Scientist: The target is a DUF2218 domain-containing protein from Alphaproteobacteria: MNDQTSSPAAARSTAEVPTASASKYLQQLCKHFQHKVPATFNAYAGRISFPAGDCDLSADDGVLKMTVTAKVASDLAQLQDIVDRHLVRFAFREELKVVWQKA

The starting nanobody, numbered sequentially along its chain, is: QWQLVESGGGLVQAGGSLRLSCTASGFPVSSYGMGWYRQTAGNEREWVAFIYADGRTDYADSVKGRFTISRDNAKNTVYLQMNSLKPEDTAVYYCATEYLSGARLDDYWGQGTPVTVSS

A model of the two together, with the target as the first chain:
Amino acid sequence: MNDQTSSPAAARSTAEVPTASASKYLQQLCKHFQHKVPATFNAYAGRISFPAGDCDLSADDGVLKMTVTAKVASDLAQLQDIVDRHLVRFAFREELKVVWQKA
Amino acid sequence: QWQLVESGGGLVQAGGSLRLSCTASGFPVSSYGMGWYRQTAGNEREWVAFIYADGRTDYADSVKGRFTISRDNAKNTVYLQMNSLKPEDTAVYYCATEYLSGARLDDYWGQGTPVTVSS
């Protein structure tokens, strides 16, 4: 393993999910969370501000792009999991593959 | 301990109606959002309807106009009125709530109540 210059700074991860329903899922995710946390969105872009970090969403050309930025690196996996679980529940008739990559 | 108990499921003919109940204990339904979900064997749980803490509601496209979610705070119970039922509504129905604490979002689920809609 490389050096462990652990930063308290944000850790970031992005997933790009091909789907014809990208805008629909973006809006469903943002609408769902707006009653729990600050969230803003339109048909093309959204942002969900969880206490542990943010999820930025975009829907363009049949791709849902989701970027999670955790305030502390150890919280990244939990934020990814929150987003994954809810996307699956909204997109239950599609077998979406969500692959997160570090930024 | 937070608990959710669903009831009201059963066998009904297509075109018929059922009302499901979800009674909560350990927390007030008025302070948290509550959702209804349904599941068939081998599939993920599908979101059906949600009632928010402020009383606003939202529905999946597949049930809009046929299902109504409502709440009785005095009984600590959330209802799903299902009208114009179709065979594709056959599933086990669950109510659920979510609790956000720090970086965690915990799901609390009932045991489920089965609904069968015969053609």
């Amino acid at each position: 393993m490389n050096d462990q210059t652990s930063s308290p700074a944000a850790a970031r991860s992005t997933a790009e999910v091909p789907t014809a329903s990208a805008s629909k899922y973006l809006q469903q995710l943002c609408k769902h969370f707006q009653h729990k946390v600050p969230a803003t969105f339109n048909a093309y872009a959204g942002r969900i501000s969880f206490p542990a970090g943010d999820c930025d969403l975009s829907a363009d050309d049949g791709v849902l792009k989701m970027t999670v930025t955790a305030k502390v690196a150890s919280d990244l996996a939990q934020l990814q999991d929150i987003v994954d679980r809810h996307l699956v529940r909204f997109a239950f008739r599609e077998e979406l593959k969500v692959v997160w990559q570090k930024a | 301990q937070w608990q959710l108990v669903e009831s009201g499921g059963g066998l009904v003919q297509a075109g018929g109606s059922l009302r499901l109940s979800c009674t909560a204990s350990g927390f007030p339904v008025s302070s948290y959002g509550m959702g209804w979900y349904r599941q068939t064997a081998g599939n993920e749980r599908e979101w059906v309807a949600f009632i928010y803490a402020d009383g606003r509601t939202d529905y999946a496209d597949s049930v809009k106009g046929r299902f109504t979610i409502s709440r009785d705070n005095a009984k600590n119970t959330v209802y799903l009125q299902m009208n114009s039922l179709k065979p594709e509504d056959t599933a086990v129905y669950y109510c659920a709530t979510e609790y956000l604490s720090g970086a965690r979002l915990d799901d609390y689920w009932g045991q489920g109540t089965p609904v069968t809609v015969s053609s």

Every structure here is modelled, so each effect on binding is a prediction rather than a measurement.

The first mutant carries A103H and D107S in the binder's CDR3. A103 rests against target D75, and D107 forms salt bridges with target R85 and R89. Is the binder improved by these edits?

Colleague: It appears not; predicted binding worsens sharply. The mutant has no reliable placement on the target. A bulkier residue at 103 or the lost charge at 107 could be responsible, but their effects can't be separated here.

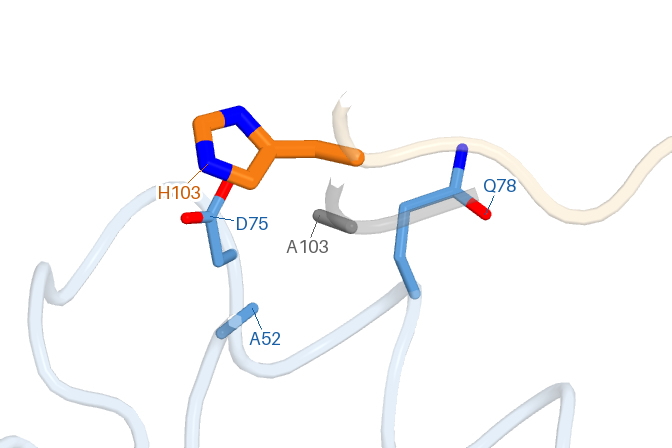
A103H is overlaid on the parent's pose near target A52, D75 and Q78, with the old side chain gray, the new one orange and the target's residues blue. In every panel, a dashed line is a polar contact in that particular model; the text goes by what most predictions agree on, which may be fewer bonds.

Scientist: Binder F50, in CDR2, lies against target H32, while binder R104 only grazes target Q78 and I82. Should F50T with R104H be avoided?

Colleague: Yes, computed binding drops steeply, and no convincing complex forms. Threonine may be a poor substitute for an aromatic ring against histidine, though R104H could contribute.

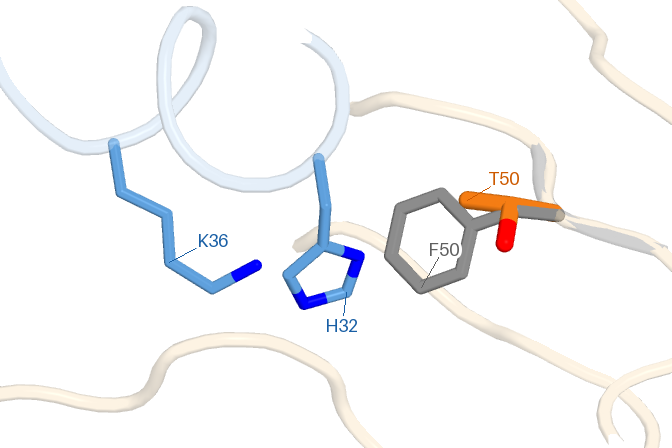
F50T is overlaid on the parent's pose beside target H32 and K36.

Scientist: At those same positions, facing the same target residues, are F50V and R104E likely to hurt the interaction?

Colleague: Yes, they are predicted to hurt it badly, again leaving the pose uncertain. Valine keeps position 50 hydrophobic, so size or ring shape may matter, but the charge reversal at 104 clouds that reading.

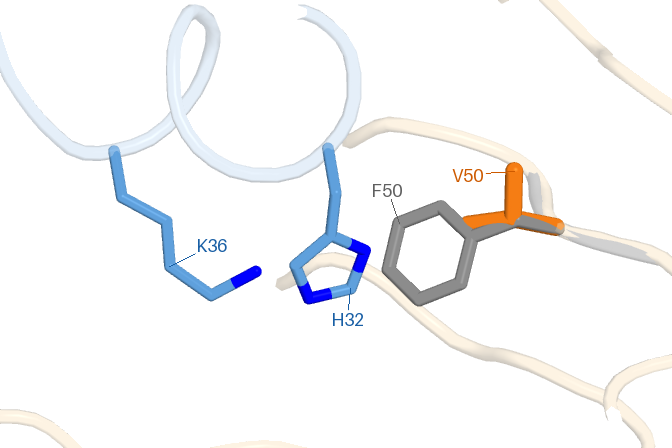
F50V is overlaid on the parent's pose beside target H32 and K36.

Scientist: Binder R56 skims target H35, R104 skims target Q78 and I82, and D107 pairs with target R85 and R89. Are R56L, R104Q and D107S together likely to be harmful?

Colleague: No, they are predicted to be beneficial, and this mutant becomes the parent sequence. L56, Q104 and S107 just brush target H35, Q78 and R85, respectively. Binder E44 gains contact with target F92, while binder D58 loses its packing against target K31. These contacts don't readily explain a gain, especially with the salt bridges at 107 gone.

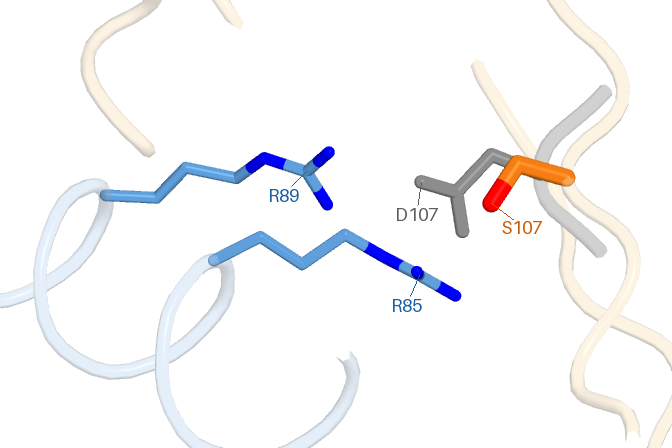
D107S is shown with target R85 and R89.

Scientist: Binder D58 still has a salt bridge to target K31, and Q104 lightly touches target Q78. Does D58S with Q104G leave binding unchanged?

Colleague: No, modelled binding goes far down, with no dependable pose. Removing the acid opposite K31 may be costly, and glycine may make CDR3 too flexible.

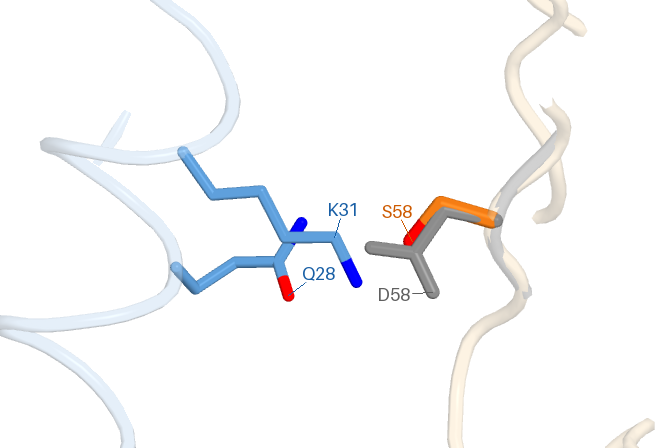
D58S is overlaid on the parent's pose near target Q28 and K31.

Scientist: Binder F50 contacts target H32, Y52 lies against target H32 and H35, and L100 meets target P51. Is the binder improved by F50R, Y52D and L100I?

Colleague: It appears not; predicted binding is much worse. R50 still meets H32, but D52 only grazes H35. I100 now sits against the target's F33, K36 and F50. Binder E44 loses target F92, and binder E98 loses its salt bridge to target K36. Charged side chains probably cover the histidines less well than the two rings, though the shift at 100 may also matter.

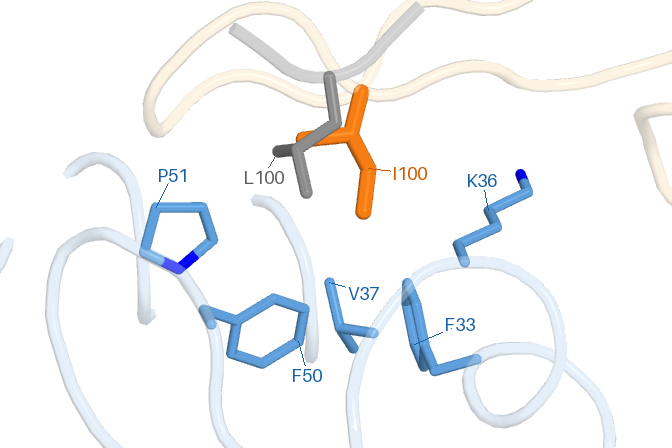
L100I is shown among target F33, K36, V37, F50 and P51.

Scientist: Binder Y52 covers those histidines, L100 meets target P51, and G102 just reaches target P51 and A52. Should the combination of Y52R, L100R and G102A be avoided?

Colleague: Yes, binding is expected to drop heavily, and the mutant can't be placed with confidence. Two added arginines may be unwelcome on a surface that already carries target K31 and K36.

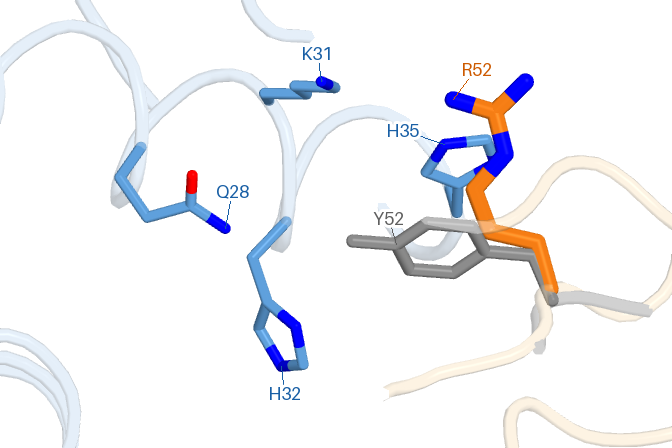
Y52R is overlaid on the parent's pose near target Q28, K31, H32 and H35.

Scientist: Binder L105 nestles against target I82 and makes a backbone hydrogen bond with target R85. F50 meets target H32, and G102 skims target P51 and A52. Are F50L, G102R and L105F likely to hurt the interaction?

Colleague: Yes, the predicted damage is large, with no trustworthy pose. Every replacement of the ring at 50 so far accompanies a steep loss, which suggests it matters, although it is never edited alone.

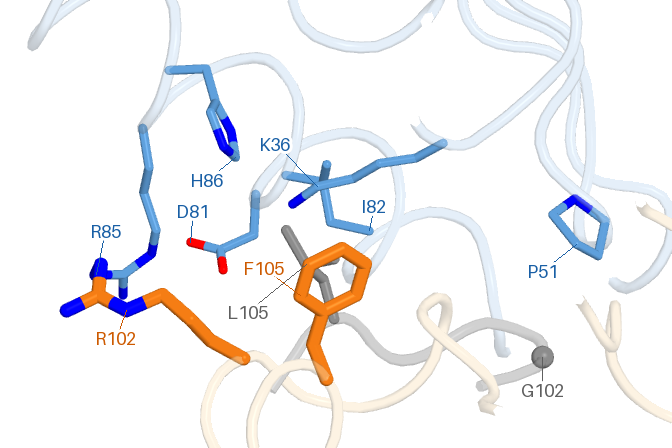
L105F and G102R are shown with target K36, P51, I82, R85 and H86.

Scientist: Binder Y52 rests on target H32 and H35, and A103 on target D75. Is Y52N with A103D likely to be harmful?

Colleague: Yes, very harmful in the prediction, which gives no settled complex. Asparagine offers the histidines less surface, and an aspartate at 103 could repel D75.

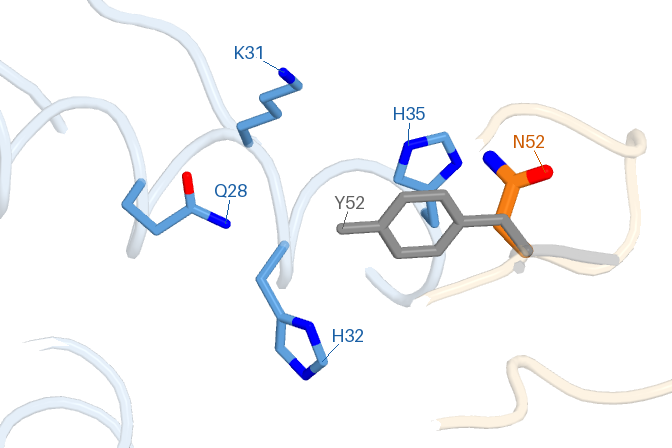
Y52N is overlaid on the parent's pose near target Q28, K31, H32 and H35.

Scientist: Binder Q104 and S107 make only glancing contact with target Q78 and R85, respectively. Do Q104R and S107D leave binding unchanged?

Colleague: No, computed binding goes up, and both edits enter the parent sequence. R104 lies against Q78, D107 regains its salt bridges to target R85 and R89, and binder L105 picks up target F33. An acid facing two arginines plausibly helps. Only R56L now differs from the start, so that edit appears useful in itself, despite its faint contact.

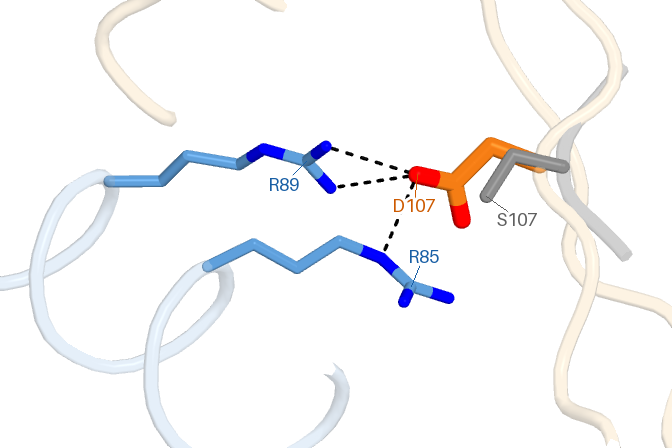
S107D is shown with target R85 and R89.

Scientist: Binder Y52 now hydrogen-bonds to target H32 while covering H32 and H35. L105 sits among target F33, K36 and I82, keeping its backbone bond to R85. Is the binder improved by Y52K and L105G?

Colleague: It appears not; modelled binding worsens greatly, and no clear pose emerges. Losing either the tyrosine's ring and hydroxyl or the leucine's hydrophobic bulk could explain that.

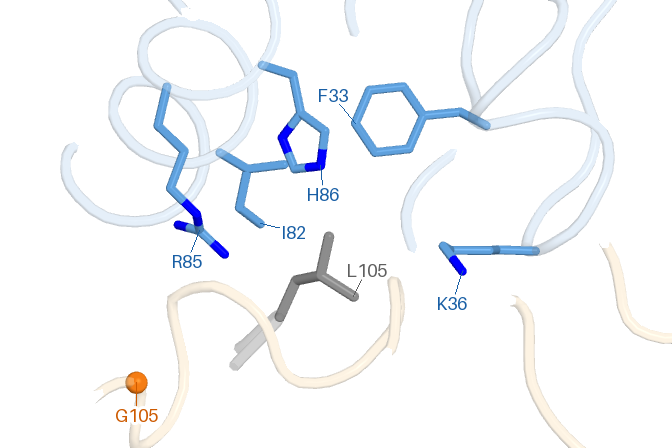
L105G is overlaid on the parent's pose among target F33, K36, I82, R85 and H86.

Scientist: Binder G33, in CDR1, has no consistent contact, and A103 now only brushes target A52, D75, Q78 and I82. Should G33V with A103K be avoided?

Colleague: No, the pair boosts predicted binding and joins the parent sequence. V33 reaches target H32, while K103 lies along target P51 and A52 and forms a salt bridge with D75. Binder E98 loses its bridge to target K36, and L105 loses target F33. Both new side chains seem to fill underused space, so neither gets sole credit.

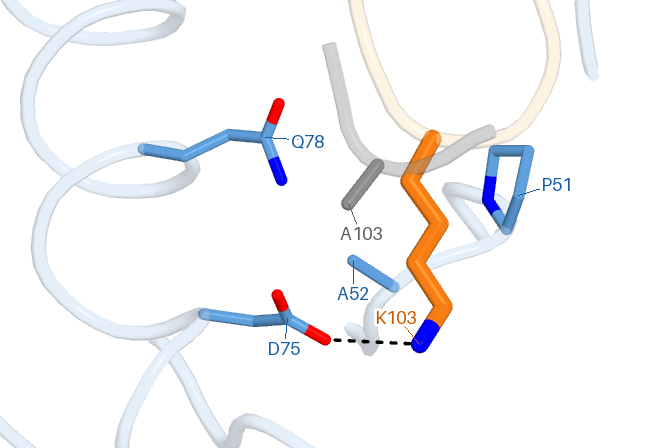
A103K is shown with target P51, A52, D75 and Q78.

Scientist: Alongside those K103 contacts, binder L105 touches target K36, I82 and R85, and D107 pairs with target R85 and R89. Are K103A, L105F and D107E likely to hurt the interaction?

Colleague: No, it is predicted to stay about the same, so the parent sequence is kept. A103 and F105 make backbone hydrogen bonds with target Q78, F105 presses against target I82 and H86, and E107 keeps both salt bridges. Preserving a large hydrophobe and an acid probably helps, and the new contacts may offset the lost bridge to target D75.

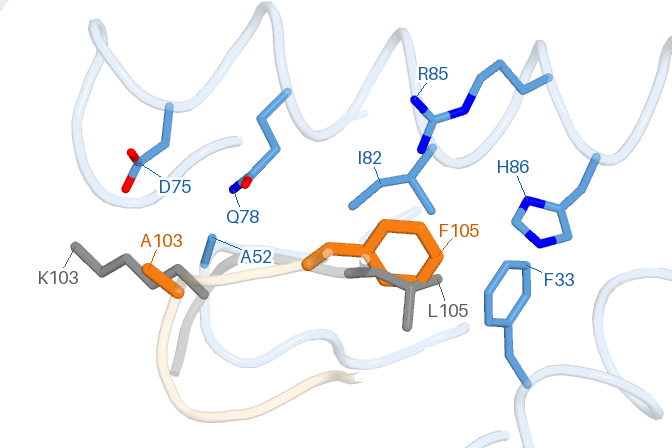
L105F and K103A are shown with target D75, Q78, I82, R85 and H86.

Scientist: Binder G102, R104 and D106 only skim target P51, Q78 and R85, respectively. Are G102Y, R104Q and D106N likely to be harmful?

Colleague: Yes, they are expected to weaken binding. All three new residues remain marginal contacts. Binder K103 loses target A52, while E98 regains its bridge to target K36 and L105 adds target H86. Those mixed changes offer no clear explanation.

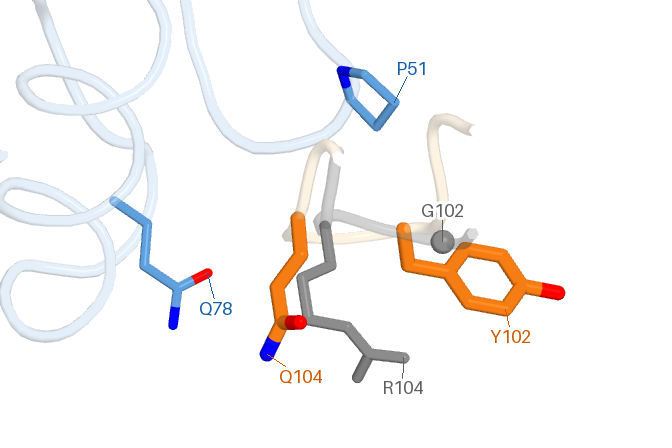
G102Y and R104Q are shown with target P51 and Q78.

Scientist: Binder L100 rests on target P51, and D107 bridges target R85 and R89. Do L100Y and D107Q leave binding unchanged?

Colleague: No, predicted binding falls a long way. Y100 spreads over target V37, F50 and P51, while Q107 merely grazes target H86 and R89. Binder E98 regains its bridge to target K36, but binder V33 and Y52 both lose target H32, with V33 moving to H35. The missing charge at 107 may hurt, yet an earlier parent tolerates serine there, so the larger Y100 may also be displacing the binder.

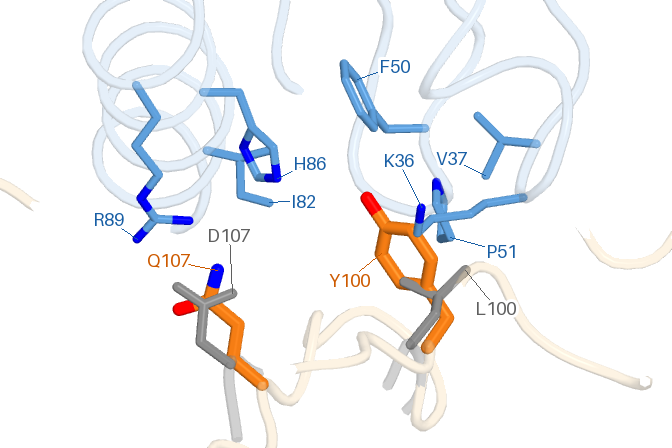
L100Y and D107Q are shown with target V37, F50, P51, H86 and R89.

Scientist: Binder D54 just reaches target H35. L105 lies against target K36 and I82, with its backbone bond to R85. Is the binder improved by D54S and L105Q?

Colleague: It appears not; computed binding is far weaker, with no reliable pose. A polar glutamine against hydrophobic I82 is the likelier cause, although D54S can't be excluded.

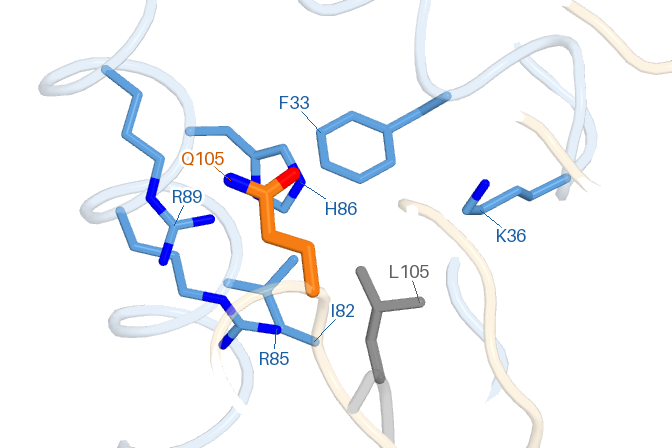
L105Q is overlaid on the parent's pose among target F33, K36, I82, R85, H86 and R89.

Scientist: Binder K103 touches target P51 and A52 and pairs with D75, while R104 brushes target Q78. Should K103Y with R104Q be avoided?

Colleague: Yes, modelled binding drops. Y103 keeps the packing but lacks the salt bridge, and Q104 still brushes Q78. The lost bridge may matter, but R104Q also appears in the weaker G102Y mutant and could share the blame.

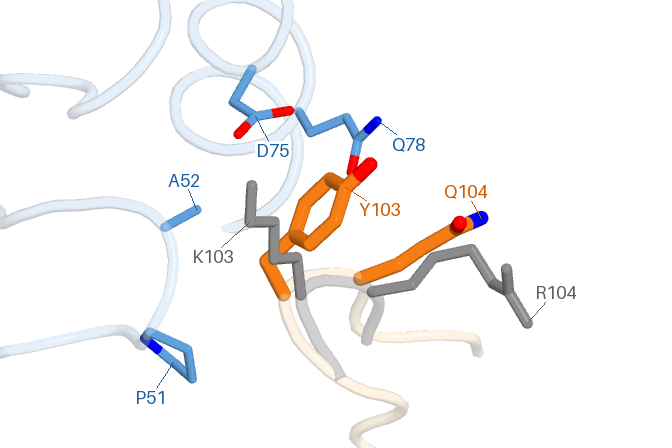
K103Y and R104Q are shown with target P51, A52, D75 and Q78.

Scientist: Which sequence ranks best overall?

Colleague: The one carrying G33V, R56L and A103K, which has a confidently modelled interface and is predicted to bind far better than the start: QWQLVESGGGLVQAGGSLRLSCTASGFPVSSYVMGWYRQTAGNEREWVAFIYADGLTDYADSVKGRFTISRDNAKNTVYLQMNSLKPEDTAVYYCATEYLSGKRLDDYWGQGTPVTVSS

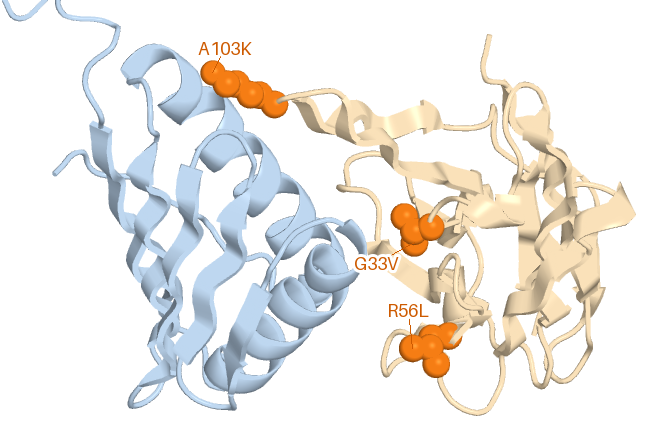
The whole final complex is shown with the target pale blue, the binder pale orange and the side chains that differ from the start as orange spheres.

Scientist: What does this target want from a binder?

Colleague: The predictions favor aromatic rings at binder 50 and 52 against the target's H32 and H35 patch, with valine at 33 and leucine at 56. In CDR3, they favor leucine at 100 on target P51, and leucine or phenylalanine at 105 on target I82. Lysine at 103 complements target D75, and aspartate or glutamate at 107 complements target R85 and R89, though neither charge appears indispensable.

Binder E98 hydrogen-bonds to target H32 and H86, and framework residues including E44, E46, W47 and W109 cover the target's helical stretch from V88 to R93. None of these is edited, so their preferences remain unknown.

Because the edits come in groups, the warnings are inferences. The predictions disfavor losing the rings at 50 and 52, putting glycine or a polar side chain at 105, placing an acid opposite target D75, and adding bulk or charge at 100.